Interviewer: What is the starting design, and how does it sit? The target is 2-amino-4-hydroxy-6-hydroxymethyldihydropteridine diphosphokinase from the Terrabacteria group.

Target sequence: MGTEAGEIALLGLGSNVGERRAHLQDAVHALHGAGLEVLACSSVYDTDPVGEVLDQPSFLNACLLARTALGPLELLDLVKRLERELGREQATRRHAPRAIDIDILLLGAQVLEHERMTLPHEQLLSRRFVLIPALELDFELCAPDGRRLSEALAALPPYEGVRWAGPPLTPPVA

Starting binder: MTKREQFEEILREHDERQERAAKMIEKSSEEKGMSPEETEQLFETFSLILESRLYRKMMAVLEQ

The predicted pose of the binder on its target:
Amino acid sequence: MGTEAGEIALLGLGSNVGERRAHLQDAVHALHGAGLEVLACSSVYDTDPVGEVLDQPSFLNACLLARTALGPLELLDLVKRLERELGREQATRRHAPRAIDIDILLLGAQVLEHERMTLPHEQLLSRRFVLIPALELDFELCAPDGRRLSEALAALPPYEGVRWAGPPLTPPVA
Amino acid sequence: MTKREQFEEILREHDERQERAAKMIEKSSEEKGMSPEETEQLFETFSLILESRLYRKMMAVLEQ
Repeated sequence: MGTEAGEIALLGLGSNVGERRAHLQDAVHALHGAGLEVLACSSVYDTDPVGEVLDQPSFLNACLLARTALGPLELLDLVKRLERELGREQATRRHAPRAIDIDILLLGAQVLEHERMTLPHEQLLSRRFVLIPALELDFELCAPDGRRLSEALAALPPYEGVRWAGPPLTPPVA
Repeated sequence: MTKREQFEEILREHDERQERAAKMIEKSSEEKGMSPEETEQLFETFSLILESRLYRKMMAVLEQ
């Protein structure tokens, strides 16, 4: 059943509160536990907030590749459920930001414009914290329209704000 | 494939991608009129990616 039904999703992960790396790793395990086949995880990157925002925690960001038979909206429902579950475990502070963000960046070569989501993700080609870990996973990645992610990265305005922050997250053992 | 052969392939691919990245950066620099500082930042960004890939691939071999 899985050999004909699966497409490769590129997912983005982000966390800026508490034990940020642990939140990213928890998301990897939760995605696997919900039925995705996690194929590879990128290194973790530390991303400054835009501009000179002081006193806000920086994000840790990573990407992963996973095989799934879910359609786009089904995958979105899954991701949103996992964000809530993981965020509930961390929502003990009065003013806590959300503990984990899980973004669907690509699902195979699918193109979708829907009120709940857009594929490819509308910011896929515009953010270093997406492009850098994604290119780590596959330097040859393209958007469905054929644009190369490496070329998108080269075309972005020069910003300094993404640094390697640790080794790849651990995919679950198959 | 032996671990040595896997390392050699990983290093060869790394070198090839470094060369392609350098050409891409030079093209973007010329097309956009980038300053030397902007061009250097782009080299540093691509180096970050490619070194992270190298680290990841080598660690995967070591963990077999």

Designer: It is a 64-residue minibinder that lays two helices against the target. Every structure here is computed, and every verdict on binding comes from those models, not from measurement. On the first helix, Arg17 and Arg20 form salt bridges with target Glu140. On the second, Phe46, Ile49 and Leu50 gather around target Phe139, while the binder's Ser52, Arg53 and Arg56 meet target Glu136.

Interviewer: What comes of mutating the binder's leucine 50 to isoleucine and arginine 53 to histidine?

Designer: The pair is predicted to be damaging. Ile50 loses contact with target Phe139, and the shorter His53 keeps a hydrogen bond to the target backbone at Glu136 but not Leu137. Binder Arg17 also loses its salt bridge. Either mutation could be responsible.

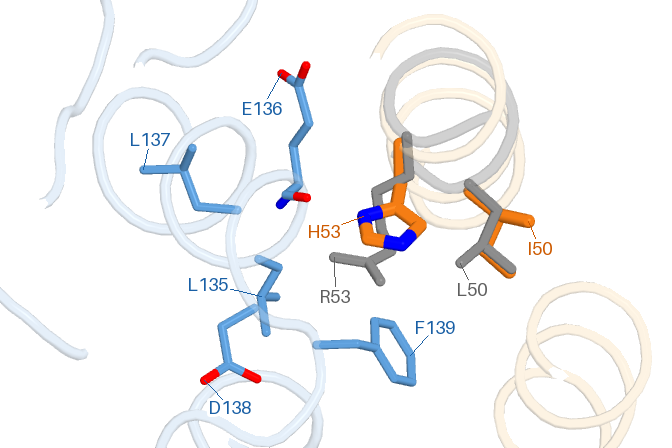
Leucine 50 to isoleucine and arginine 53 to histidine near target Glu136, Leu137 and Phe139, with old side chains gray, new ones orange and target residues blue. The close-ups each come from a single predicted structure, whose polar contacts are dashed; the text counts only contacts that most of the models share.

Interviewer: And lysine 32 to tyrosine with glutamine 41 to asparagine?

Designer: This candidate is expected to be a far weaker binder. Originally, Lys32 rests on target Ala155 and Gln41 grazes the target loop around Pro158. The mutant cannot be placed reliably, so contacts offer no explanation.

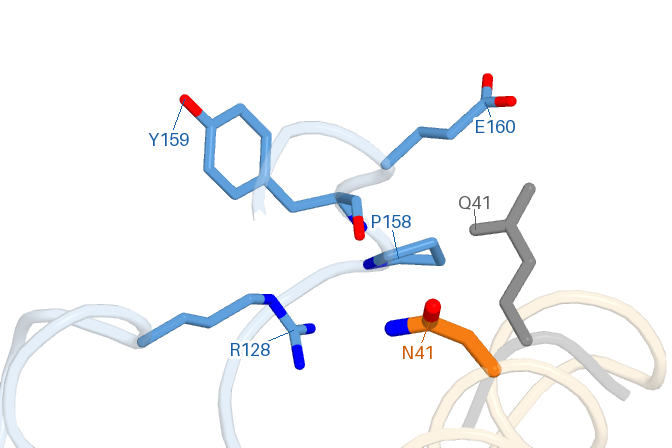
Glutamine 41 to asparagine near target Pro158, Tyr159 and Glu160.

Interviewer: What about lysine 32 to glutamate and leucine 50 to methionine?

Designer: They are predicted to be neutral. Glu32 lets go of target Ala155, while Met50 preserves the hydrophobic contact with target Phe139. The starting design remains the running best.

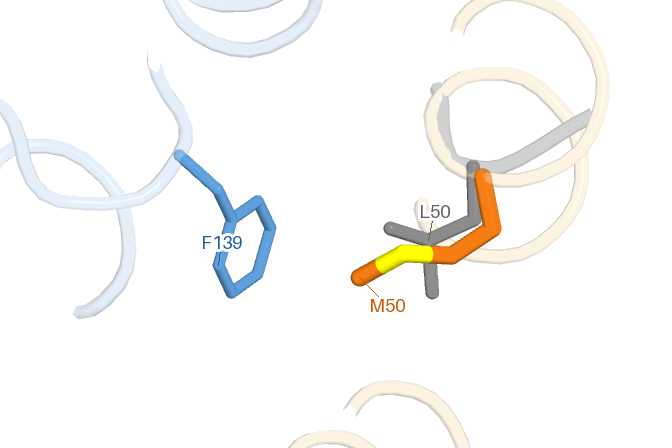
Leucine 50 to methionine beside target Phe139.

Interviewer: How does lysine 32 to tyrosine fare alongside isoleucine 49 to leucine?

Designer: It is predicted to be severely deleterious. Ile49 normally nestles against target Ile132, Leu135 and Phe139, but again no dependable arrangement emerges. Both Tyr32 candidates share this result, which casts suspicion on the tyrosine without isolating it.

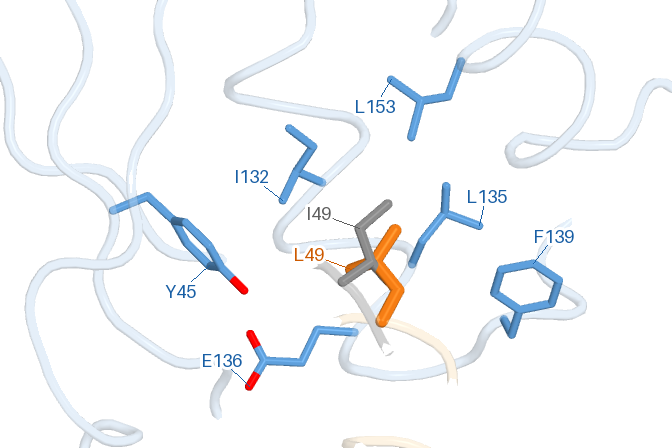
Isoleucine 49 to leucine among target Ile132, Leu135 and Phe139.

Interviewer: And alanine 21 to tryptophan with methionine 24 to glutamate?

Designer: That is expected to hurt. Trp21 reaches target Phe139 and Ser150, but Glu24 gives up methionine's contacts with target Ser150, Glu151 and Ala154. A carboxylate may be unwelcome near Glu151. Binder Arg20 loses its salt bridge too.

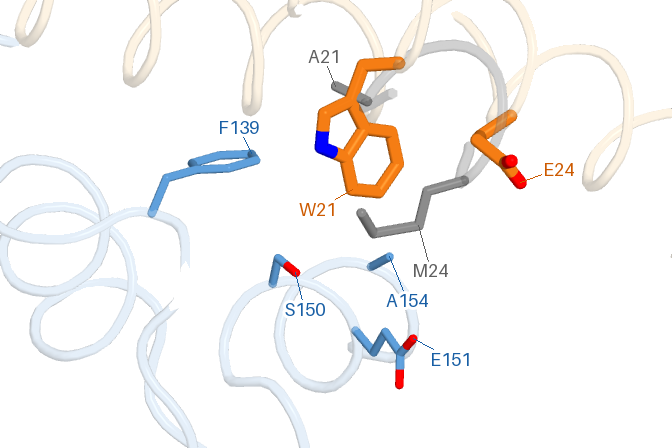
Alanine 21 to tryptophan and methionine 24 to glutamate near target Phe139, Ser150 and Glu151.

Interviewer: What of methionine 24 to valine and serine 52 to asparagine?

Designer: They are predicted to be beneficial, and both enter the running best. Val24 still touches target Ser150 and Glu151, and Asn52 keeps serine's hydrogen bond to target Tyr45. Binder Arg20 and Ala21 now meet target Phe139, and binder Lys27 pairs with target Glu151. Perhaps the compact valine lets the first helix settle closer, though the mutations cannot be separated.

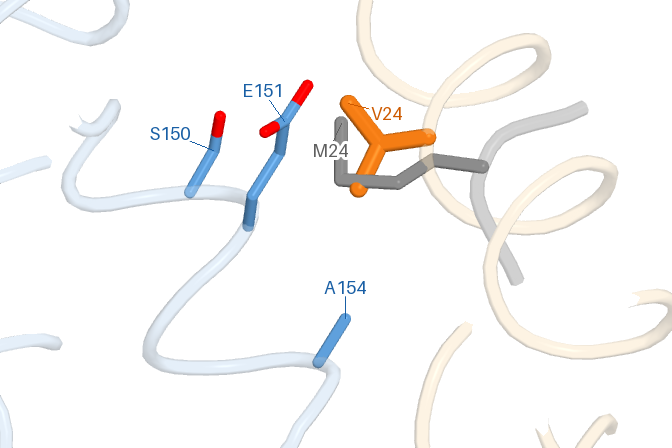
Methionine 24 to valine near target Ser150, Glu151 and Ala154.

Interviewer: From there, valine 24 to isoleucine and arginine 53 to tyrosine?

Designer: These are expected to reduce affinity. Ile24 trades target Ser150 for Phe139. Tyr53 stays against target Glu136 but lacks arginine's hydrogen bonds to the backbone, and binder Arg17 loses its salt bridge. The polar losses may outweigh the new packing.

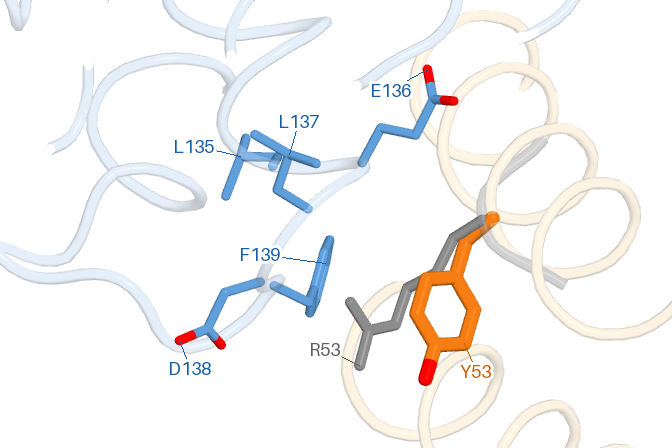
Arginine 53 to tyrosine beside target Glu136 and Leu137.

Interviewer: And glutamine 41 to leucine with threonine 45 to asparagine?

Designer: The candidate is expected to be a weaker binder, although Leu41 gains contact with target Pro158 and Asn45 adds a hydrogen bond to target Arg128. The cost may lie elsewhere: binder Ala21 leaves target Phe139, and binder Arg56 loses its hydrogen bond to the backbone of target Glu136.

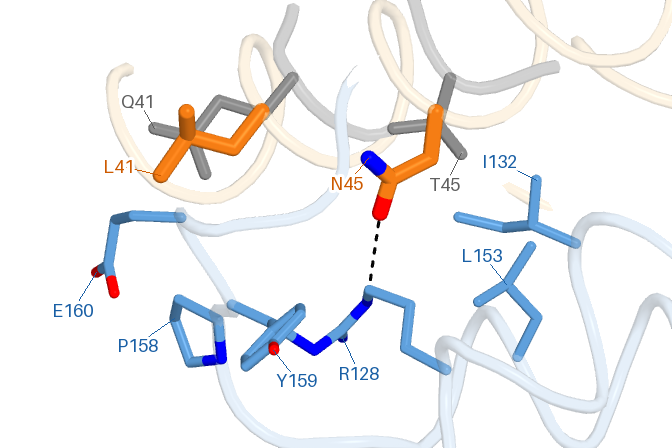
Glutamine 41 to leucine and threonine 45 to asparagine near target Arg128, Ile132 and Pro158.

Interviewer: What happens with isoleucine 49 to phenylalanine and arginine 53 to tyrosine?

Designer: They are predicted to be deleterious. Phe49 keeps isoleucine's contacts and extends to target Leu153, but Tyr53 again forfeits the backbone hydrogen bonds. Binder Arg17 and Lys27 lose their salt bridges, suggesting that the rings disturb the wider fit.

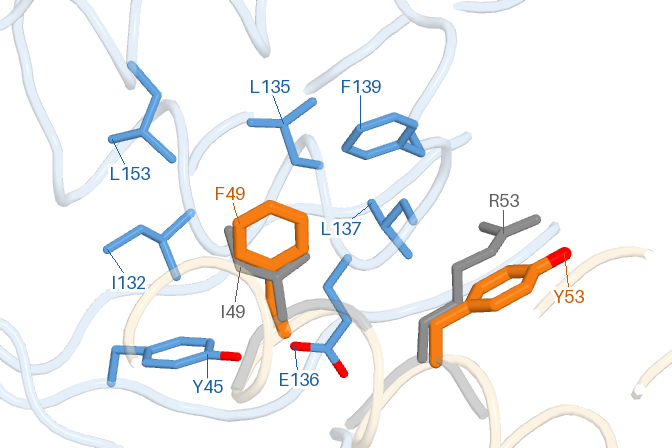
Isoleucine 49 to phenylalanine and arginine 53 to tyrosine near target Glu136, Phe139 and Leu153.

Interviewer: And arginine 17 to leucine with leucine 48 to methionine?

Designer: This pair is expected to enhance affinity, and both are carried forward. Leu17 sacrifices the salt bridge but still lies against target Phe139 and Glu140. Where Leu48 only brushes target Tyr45 and Trp164, the longer, flexible Met48 settles onto target Tyr45 and Ile132. Better hydrophobic packing is a plausible cause, and the gain comes even though binder Arg53 loses its backbone hydrogen bonds.

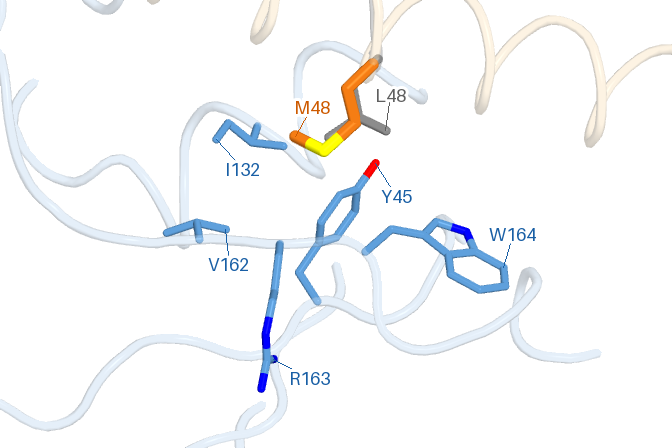
Leucine 48 to methionine near target Tyr45, Ile132 and Trp164.

Interviewer: What about phenylalanine 46 to tryptophan and isoleucine 49 to leucine?

Designer: They are predicted to be highly damaging. Trp46 adds target Ala154 to its contacts, but the differently branched Leu49 loses target Glu136 and Phe139. Binder Ala21 and Val24 also shed contacts, so the larger ring may displace the first helix.

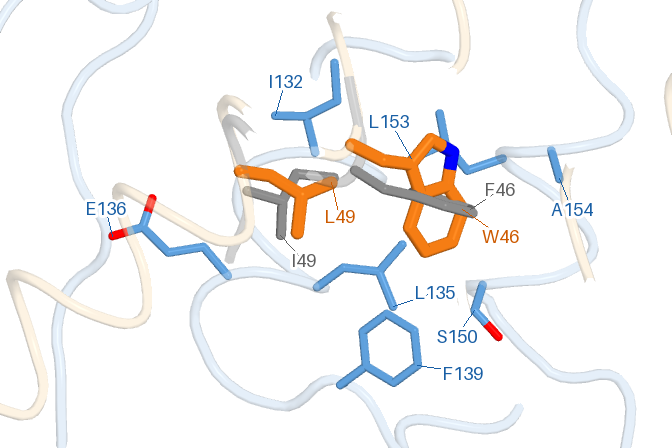
Phenylalanine 46 to tryptophan and isoleucine 49 to leucine near target Leu135, Phe139 and Leu153.

Interviewer: And phenylalanine 46 to tryptophan with arginine 56 to valine?

Designer: That is expected to hurt greatly as well. Trp46 touches the same residues as phenylalanine. Val56 retains only target Pro168, losing the salt bridge and backbone hydrogen bond to target Glu136. Tryptophan is common to both large drops, but its partners could each contribute.

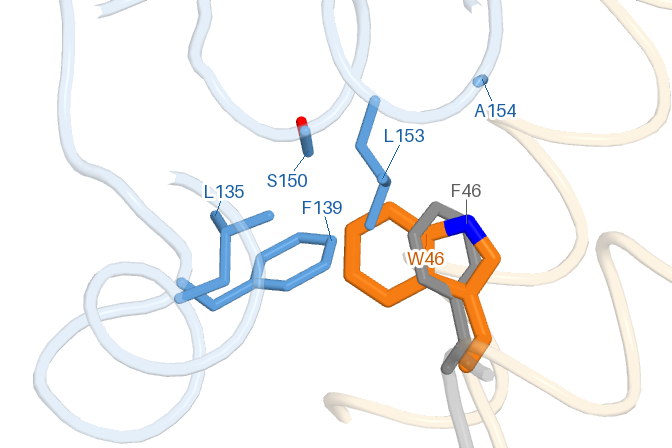
Phenylalanine 46 to tryptophan among target Phe139, Ser150 and Leu153.

Interviewer: How about lysine 27 to arginine and phenylalanine 46 to alanine?

Designer: The combination is expected to reduce affinity. Arg27 preserves the salt bridge with target Glu151, whereas Ala46 is too short to reach target Phe139, Ser150 and Leu153. The missing ring is the likelier cause.

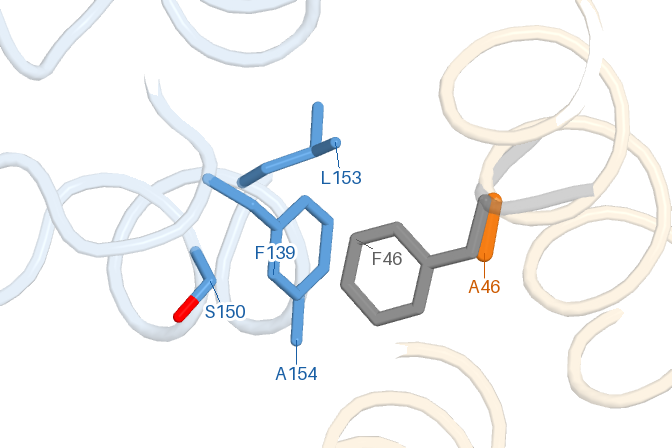
Phenylalanine 46 to alanine near target Phe139, Ser150 and Leu153.

Interviewer: And glutamate 13 to arginine with lysine 57 to leucine?

Designer: They are predicted to be tolerated, leaving the running best unchanged. Arg13 gains a salt bridge to target Glu140, perhaps redundant because binder Arg20 already supplies one. Position 57 makes no lasting contact either way.

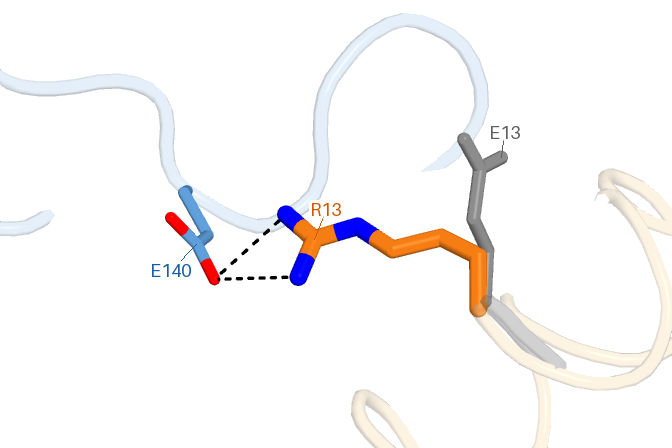
Glutamate 13 to arginine beside target Glu140.

Interviewer: What of leucine 11 to glutamate and lysine 23 to arginine?

Designer: These are predicted to be neutral and are not kept. Neither position engages the target consistently, before or after.

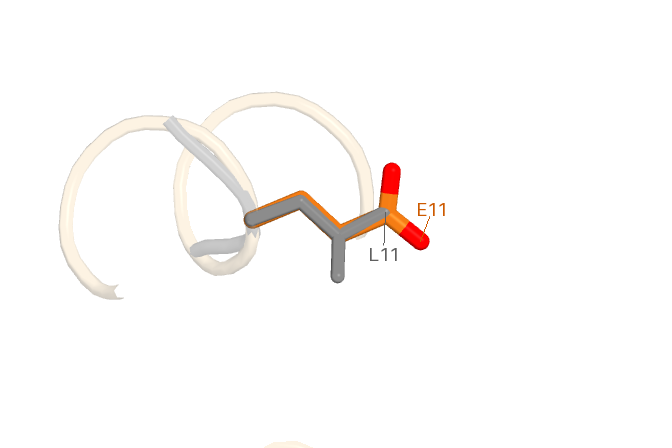
Leucine 11 to glutamate, with no target residue near enough to show.

Interviewer: And leucine 17 to phenylalanine with arginine 53 to glutamate?

Designer: This candidate is expected to be a weaker binder. Phe17 keeps leucine's contacts and Glu53 still touches target Glu136, but that puts two acids together, which may repel. Binder Lys27 also loses its salt bridge.

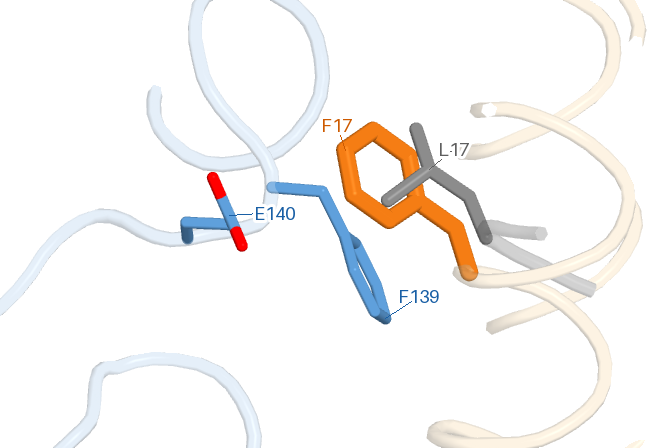
Leucine 17 to phenylalanine beside target Phe139 and Glu140.

Interviewer: What about arginine 20 to glutamine and glutamine 41 to alanine?

Designer: They are predicted to be tolerated, without displacing the running best. Gln20 replaces the salt bridge to target Glu140 with a hydrogen bond, which apparently suffices. Ala41 gives up only a glancing contact with target Pro158.

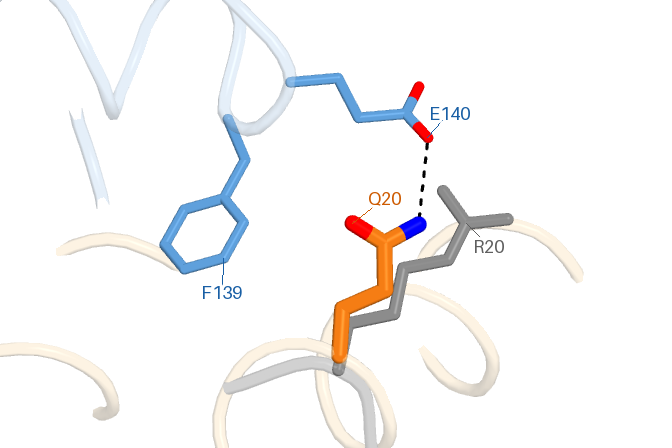
Arginine 20 to glutamine near target Phe139 and Glu140.

Interviewer: Which design is best overall?

Designer: The one combining arginine 17 to leucine, methionine 24 to valine, leucine 48 to methionine and serine 52 to asparagine. It is expected to be a far stronger binder than the start, and its interface is modelled with confidence.

Final sequence: MTKREQFEEILREHDELQERAAKVIEKSSEEKGMSPEETEQLFETFSMILENRLYRKMMAVLEQ

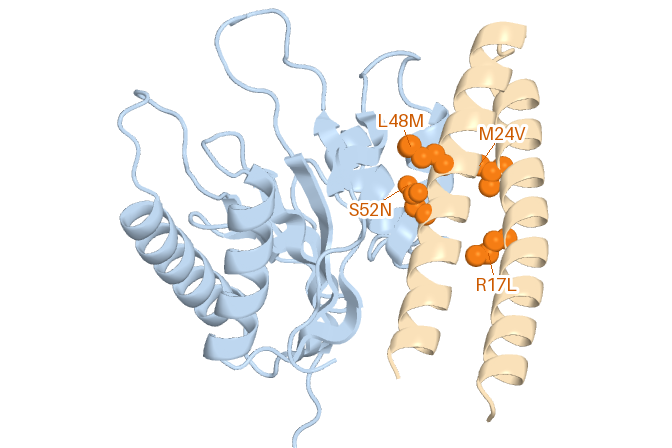
The final complex, with the target pale blue, the binder pale orange and the mutated side chains as orange spheres.

Interviewer: So what does this target want from a binder?

Designer: The predictions favor a closely fitted hydrophobic center over target Ile132, Leu135, Phe139 and Leu153. In the binder, that means phenylalanine at 46, isoleucine at 49 and leucine or methionine at 50. Around it they favor Leu17 against target Phe139, compact Val24 against target Ser150, and Met48 with hydrogen-bonding Asn52 at target Tyr45, though these four arrive in pairs and none earns credit alone.

The target's acids suit complementary partners: binder Arg53 and Arg56 at Glu136, Lys27 at Glu151, and arginine or glutamine at binder position 20 for Glu140.

The predictions disfavor candidates with tryptophan or alanine at binder position 46, leucine or phenylalanine at 49, tyrosine at 32, glutamate at 24, valine at 56, or histidine, tyrosine or glutamate at 53. A new contact seems to count for little when it unsettles those already made.